# Reading a minibinder's interface with a Streptomyces I36 protein

The target is a Streptomyces protein from peptidase inhibitor family I36.

Target sequence: MTSTRNSRIAAMAAGGVLALTAALGSGAGAASAGERAWAGCERGEICVYSGPGGTGTRCDWYPDDPDWLTGAETCTIRVRSIWNNGEAGGFDDVKFYFDTDYRNYYACARNQWRGETGPDAGVKLRSHRWSKTC

The site is mostly loops, including the target's N-terminal stretch, an acidic region around Tyr62 and the segment from Glu87 to Phe91. The binder has 88 residues and starts without a reliably predicted position on the target.

Starting binder: QELPEFLKNLSPEESKEFKDFLKEFEEEMKKNGVKTPEQEAEFMNEAMKQNGMSEKLDNYPKMDPETQLFEKLTLYRQYKKQQRKQQQ

Predicted complex (target, then binder):
Amino acid sequence: MTSTRNSRIAAMAAGGVLALTAALGSGAGAASAGERAWAGCERGEICVYSGPGGTGTRCDWYPDDPDWLTGAETCTIRVRSIWNNGEAGGFDDVKFYFDTDYRNYYACARNQWRGETGPDAGVKLRSHRWSKTC
Amino acid sequence: QELPEFLKNLSPEESKEFKDFLKEFEEEMKKNGVKTPEQEAEFMNEAMKQNGMSEKLDNYPKMDPETQLFEKLTLYRQYKKQQRKQQQ
Repeated sequence: MTSTRNSRIAAMAAGGVLALTAALGSGAGAASAGERAWAGCERGEICVYSGPGGTGTRCDWYPDDPDWLTGAETCTIRVRSIWNNGEAGGFDDVKFYFDTDYRNYYACARNQWRGETGPDAGVKLRSHRWSKTC
Repeated sequence: QELPEFLKNLSPEESKEFKDFLKEFEEEMKKNGVKTPEQEAEFMNEAMKQNGMSEKLDNYPKMDPETQLFEKLTLYRQYKKQQRKQQQ
């Protein structure tokens, strides 16, 4: 027997997640993100791309990320384009940083902003944070 | 009372799913004996971790109710994203 019965935290996560899993999508179209401009940037996400105009390899997040190179998902690209597809209101702007833990500010993408970082080789970023303002 | 802007942008289907998610979240808190704001913060941070989020919300108990709701919407959306990844 696992210790899941003895852990309120494990039972809490399993119960909440499983009860809401009825919505299952086919993944058939999701693999094509690099072929379409701005592909795969879901509503509510901040997305960055290795190519101009939302092309190339994508990294995306719903939350802040204090260190792009650690955690469950990592992002190693040099960023050439950005789409803040966040929901309007509240914390809907995104600040990007050259270093971890929101240090060495680079730029801010306002809600729904799409654009490019400028350098052809892209910029190497290490953290981002949702903000009320730029 | 006016709805926060981030709730106005939800489709009717998303709004229902999010409401159901919030109800389940509350029921799970009750099952786990969550009674204080500090305990809710711990519960929230564990749920975030279980859904692949690397950050921890140290100031959650001090957030106003609208900001707390936004964080739950963020968790809900991450949860949905993780479910799609598991289905290929």

Every structure here, and every rise, fall or tie in binding, is computed rather than measured.

## 1. S11P and E71H

The edits replace Ser11, in a binder loop, and Glu71, in helix 3, neither with assignable contacts yet. Predicted binding improves, and this candidate becomes the running best. Pro11 rests against target Arg43, while His71 finds no lasting partner. Proline may stiffen the loop, but removing a negative charge could also suit this acidic site.

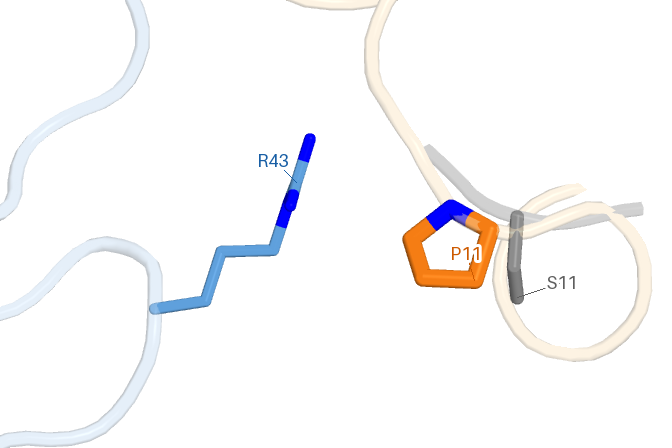
S11P near target Arg43, with the old binder overlaid on the new pose (old side chain gray, new orange, target residues blue). Each close-up shows one of several predicted models, with close polar atoms joined by dashes; the discussion ignores those that don't recur across predictions.

## 2. F43Q and K85R

Phe43 in binder helix 2 contacts target Ile9, and Lys85 in helix 3 forms a salt bridge with target Glu73. It would seem that the pair leaves predicted affinity far lower. The candidate has no dependable placement. Lost hydrophobic packing or altered salt-bridge geometry could be responsible.

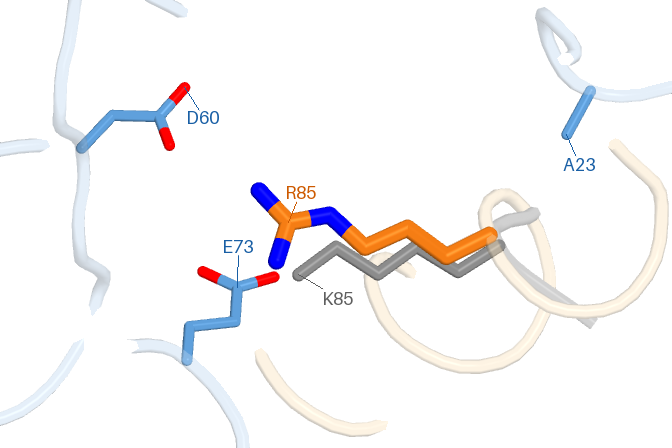
K85R overlaid on the earlier pose, with target Ala23, Asp60 and Glu73.

## 3. F21L and N51Q

Phe21 in binder helix 1 lies against target Met12, and Asn51 in helix 2 grazes target Ala13. For this variant, we'd expect binding to be much weaker than the running best's. Its position becomes uncertain. Both edits are conservative, so side-chain shape may matter at one or both positions.

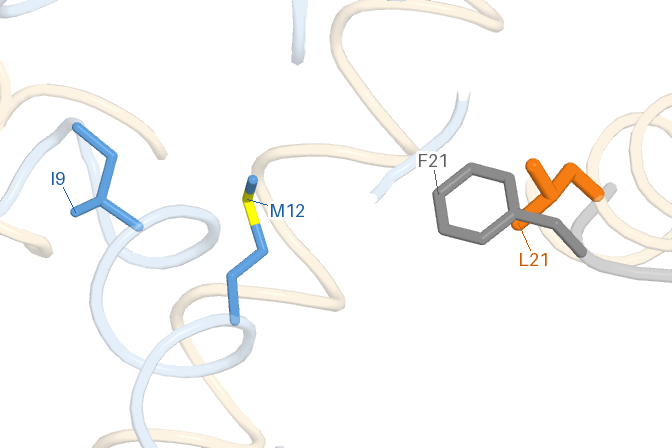
F21L with target Ile9 and Met12.

## 4. R77M and Q88L

Arg77 in binder helix 3 meets target Tyr62 and pairs with target Glu87, despite the target's positive Arg43 nearby. The binder's terminal Gln88 has no regular partner. The modelled interaction suffers, and no clear binding mode remains. Methionine cannot form the salt bridge, a plausible cause, although Q88L may contribute.

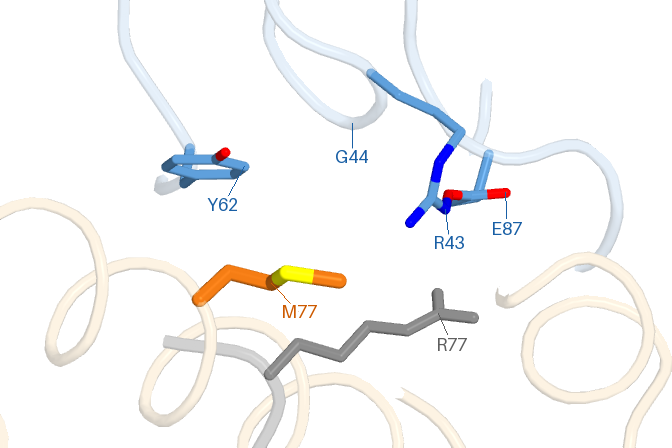
R77M with target Arg43, Gly44, Tyr62 and Glu87.

## 5. F6N and K31W

Binder loop residue Phe6 shares a backbone hydrogen bond with target Ala88, while Lys31 in helix 1 makes no persistent contact. After these edits, the binder is predicted to show a large loss in affinity. It can no longer be placed reliably. Asparagine could make the same backbone bond, so the contacts don't explain this.

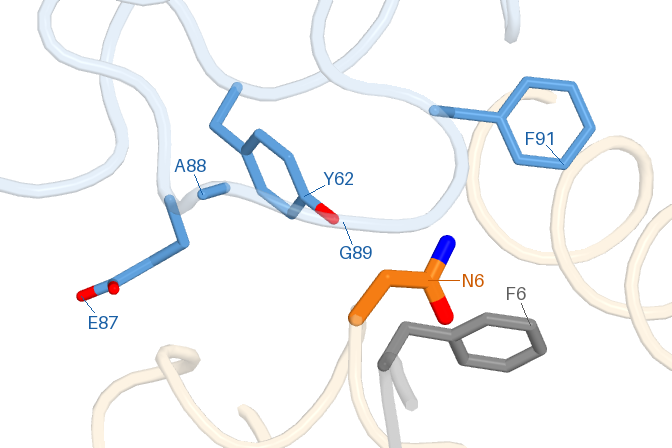
F6N with target Tyr62, Glu87, Ala88, Gly89 and Phe91.

## 6. Q83I and R84G

In binder helix 3, Gln83 leans on target Leu18, and Arg84 brushes target Glu42 and Tyr62. Where these edits are made, computed affinity drops sharply. No convincing arrangement emerges. Glycine and the β-branched isoleucine might destabilize the helix, and lost positive charge may matter too.

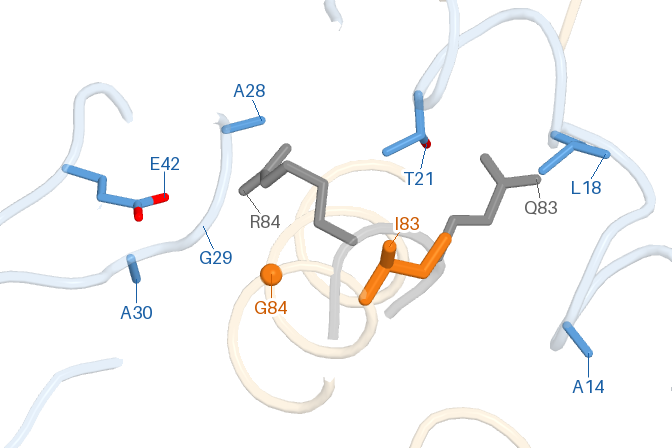
Q83I and R84G with target Ala14, Leu18, Thr21, Ala28, Gly29, Ala30 and Glu42.

## 7. K31E and F70W

Binder Lys31 has no stable partner, and Phe70 in helix 3 sits against target Phe91. Predicted binding improves, and both edits carry forward.

Trp70 reaches target Trp130 as well as Phe91, while Glu31 just skims target Asn6. The binder shifts: its Glu24 meets target Ile9, and its Glu28 hydrogen-bonds to target Ser7 and the Ile9 backbone. Binder Glu5, Phe21 and Phe43 release target Ala88, Met12 and Ile9, respectively. The larger ring plausibly covers the aromatic patch better, though this candidate cannot separate the edits.

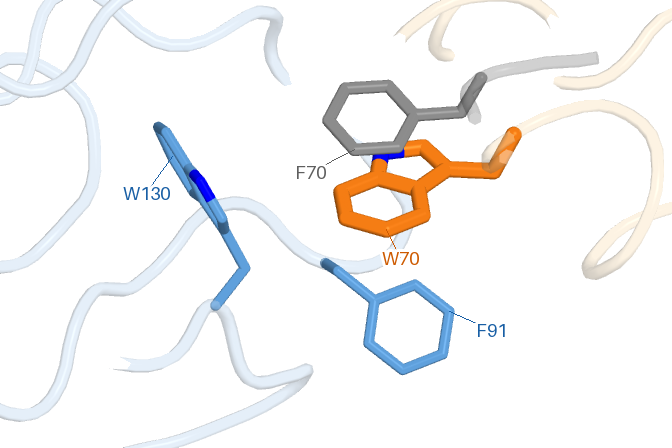
F70W with target Phe91 and Trp130.

## 8. S54D

Ser54, in the loop after binder helix 2, touches target Pro66. It would seem that S54D leaves modelled affinity lower. Asp54 keeps that contact but sits near target Asp65, suggesting charge repulsion. Binder Glu42 and Phe43 also lose contacts with target Thr2, although binder Phe6 picks up target Gly90.

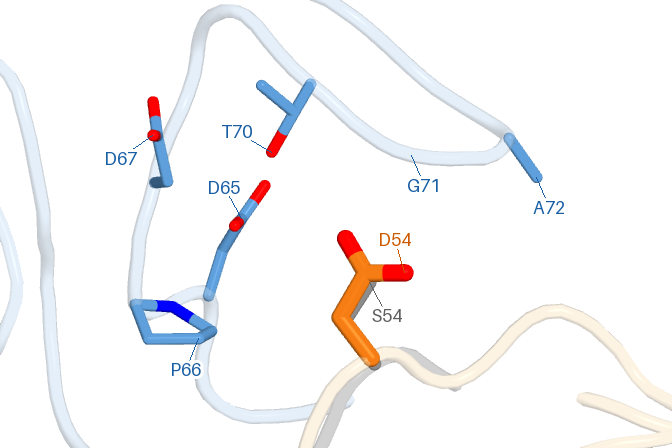
S54D with target Asp65, Pro66, Asp67, Thr70, Gly71 and Ala72.

## 9. Q50W and G52I

Gln50 in binder helix 2 nestles against target Ala10 and Met12, and loop residue Gly52 lightly touches target Ala72. Here we'd expect far weaker binding than the running best's. The candidate lacks a trustworthy pose. Either bulky replacement could crowd the interface, or the loop may need glycine's flexibility.

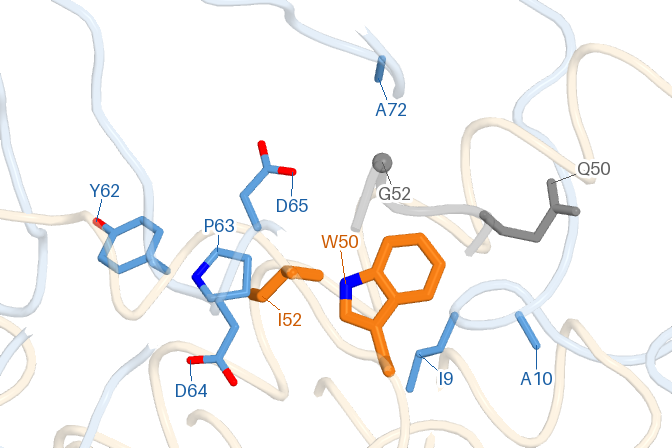
Q50W and G52I overlaid on the earlier pose, with target Ile9, Ala10, Tyr62, Pro63, Asp64, Asp65 and Ala72.

## 10. E42A and R77F

Glu42 in binder helix 2 hydrogen-bonds to target Thr2, and binder Arg77 engages target Tyr62 and Glu87. The predicted interaction suffers. Ala42 has no steady partner, and Phe77 meets target Arg110 in a shifted pose. Binder Glu24 and Asn32 also lose packing against the target's N-terminal stretch. Both candidates lacking Arg77 fare worse, which points to its salt bridge without isolating it.

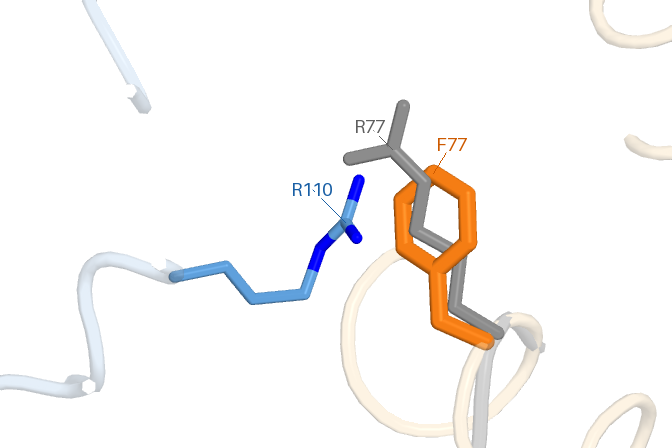
R77F near target Arg110, with the old binder overlaid on the new pose.

## 11. E55D

Binder loop residue Glu55 presses against target Asp64, another negative charge. After E55D, the binder should show a gain in computed affinity, and the edit is kept.

Asp55 remains near Asp64, but now contacts target Pro66 and hydrogen-bonds to target Tyr102. Binder Gly52 and Ser54 gain hydrogen bonds to target Ala72 and Thr70, respectively. The shorter side chain probably lets the whole loop seat better.

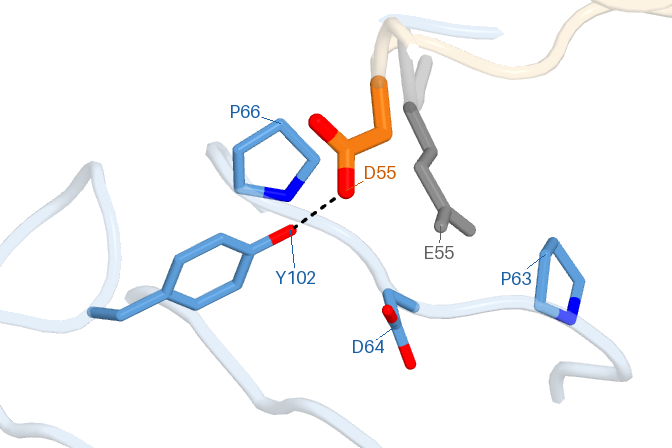
E55D with target Pro63, Asp64, Pro66 and Tyr102.

## 12. T74I

Thr74 in binder helix 3 lies on target Tyr62 and Pro63. With this edit, predicted affinity climbs, giving a new running best. Ile74 keeps the same partners, while binder Ser54 loses its bond to the target's Thr70 backbone. A fully nonpolar side chain likely suits these rings better than threonine's hydroxyl does.

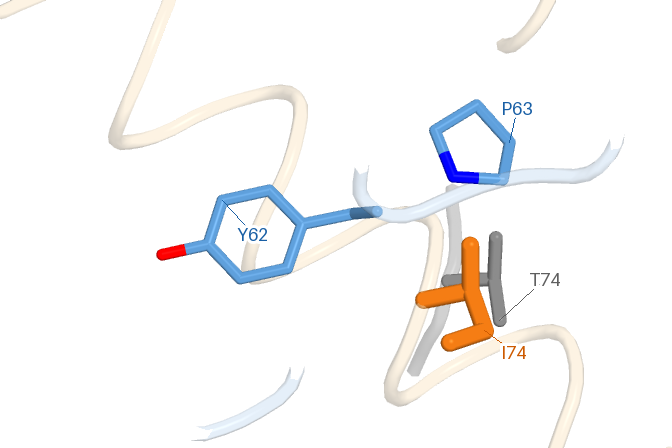
T74I with target Tyr62 and Pro63.

## 13. E31K

This edit restores lysine at binder position 31, where glutamate grazes target Asn6. Predicted binding roughly holds, and the running best keeps Glu31. Lys31 finds no lasting contact, and the pose moves, separating binder Glu5 from target Ala88 and binder Phe21 and Phe25 from target Ile9. The tie suggests that Trp70 drove candidate 7's gain, although the background has since changed.

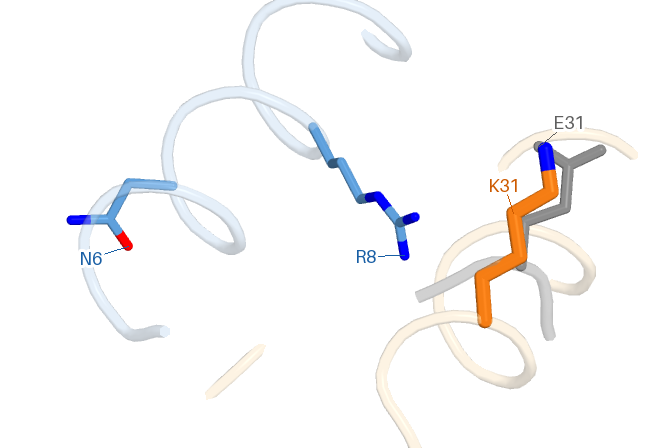
E31K with target Asn6 and Arg8.

## 14. L10Y and Q39L

Binder loop residue Leu10 rests on target Glu87, and Gln39 in helix 2 brushes target Thr2. These edits would seem to leave computed affinity lower.

Tyr10 hardly reaches Glu87, and Leu39 has no regular partner. Binder Glu5 and Asn32 lose contacts, though binder Ser54 and Gln78 gain hydrogen bonds to target Thr70 and Glu73. Tyrosine may fit poorly in leucine's place, but Q39L could share the blame.

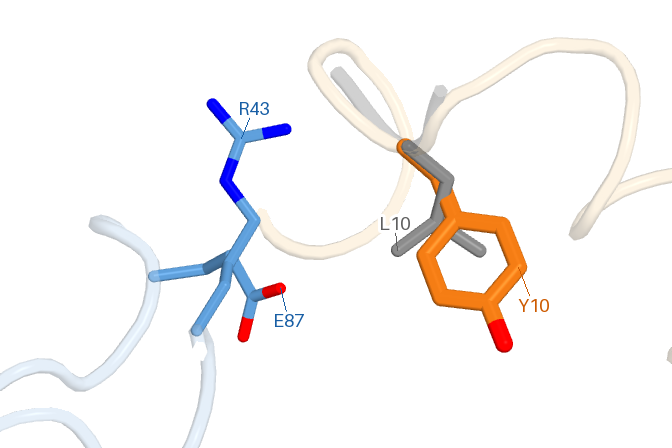
L10Y with target Arg43 and Glu87.

## 15. M48R and S54T

Met48 in binder helix 2 makes no sustained contact. Binder Ser54 touches target Pro66 and hydrogen-bonds to target Thr70 and the Gly71 backbone. We'd expect this variant to bind more strongly than the running best, and both edits are adopted.

Thr54 sits against target Thr70, while Arg48 stays unengaged. Binder Lys85 gains a hydrogen bond to the target's Ala72 backbone, and binder Asp55 loses its packing against target Tyr102. Loop adjustment or extra positive charge might help, but the contacts offer no clear explanation.

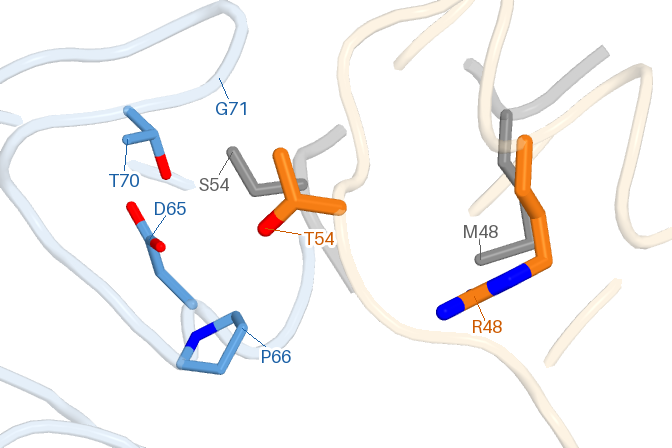
S54T and M48R with target Asp65, Pro66, Thr70 and Gly71.

## 16. Q39N and Q78M

Binder Gln39 skims target Thr2, while Gln78 in helix 3 contacts target Pro63 and hydrogen-bonds to target Glu73. The modelled interaction suffers badly, leaving the binder's placement unresolved. Methionine cannot donate that hydrogen bond, a likely factor, although Q39N is not ruled out.

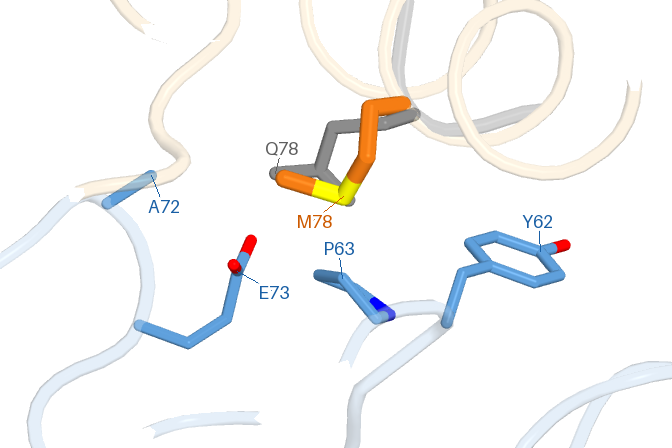
Q78M overlaid on the earlier pose, with target Tyr62, Pro63, Ala72 and Glu73.

## What this target wants from a binder

Candidate 15 is the overall best, combining S11P, K31E, M48R, S54T, E55D, F70W, E71H and T74I. Its interface is confidently modelled, and its predicted binding is far better than the starting design's.

Final binder: QELPEFLKNLPPEESKEFKDFLKEFEEEMKENGVKTPEQEAEFMNEARKQNGMTDKLDNYPKMDPETQLWHKLILYRQYKKQQRKQQQ

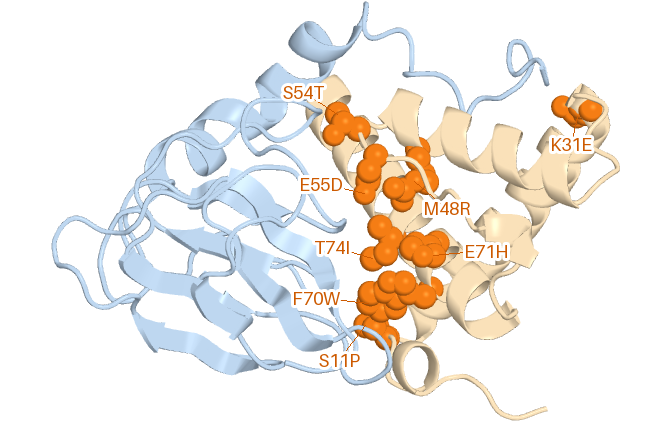
The final complex, with the target pale blue, the binder pale orange and side chains that differ from the start as orange spheres.

Along binder helix 3, the predictions favor a large aromatic at position 70 against target Phe91 and Trp130, and a nonpolar side chain at 74 against target Tyr62 and Pro63. Positive charges and hydrogen-bond donors follow. Binder Arg77 pairs with target Glu87, binder Lys81 bridges target Glu45, Asp60 and Glu73, and binder Gln78 and Lys85 also engage Glu73.

Around target Ile9, the favored design offers hydrophobic packing from its Phe21, Phe25, Ala47 and Tyr79, plus hydrogen bonds to the target backbone from its Glu28 and Asn51, with its Phe43 against nearby residues. In the loop after helix 2, it keeps glycine at 52, a small neutral residue at 54 and the shorter acid, aspartate, at 55.

The predictions disfavor an acid at binder position 54. Less certainly, since the edits come in pairs, they argue against bulk at 10, 50 and 52, nonpolar replacements at 77 and 78, glycine at 84, and removing the phenylalanines at 6, 21 and 43.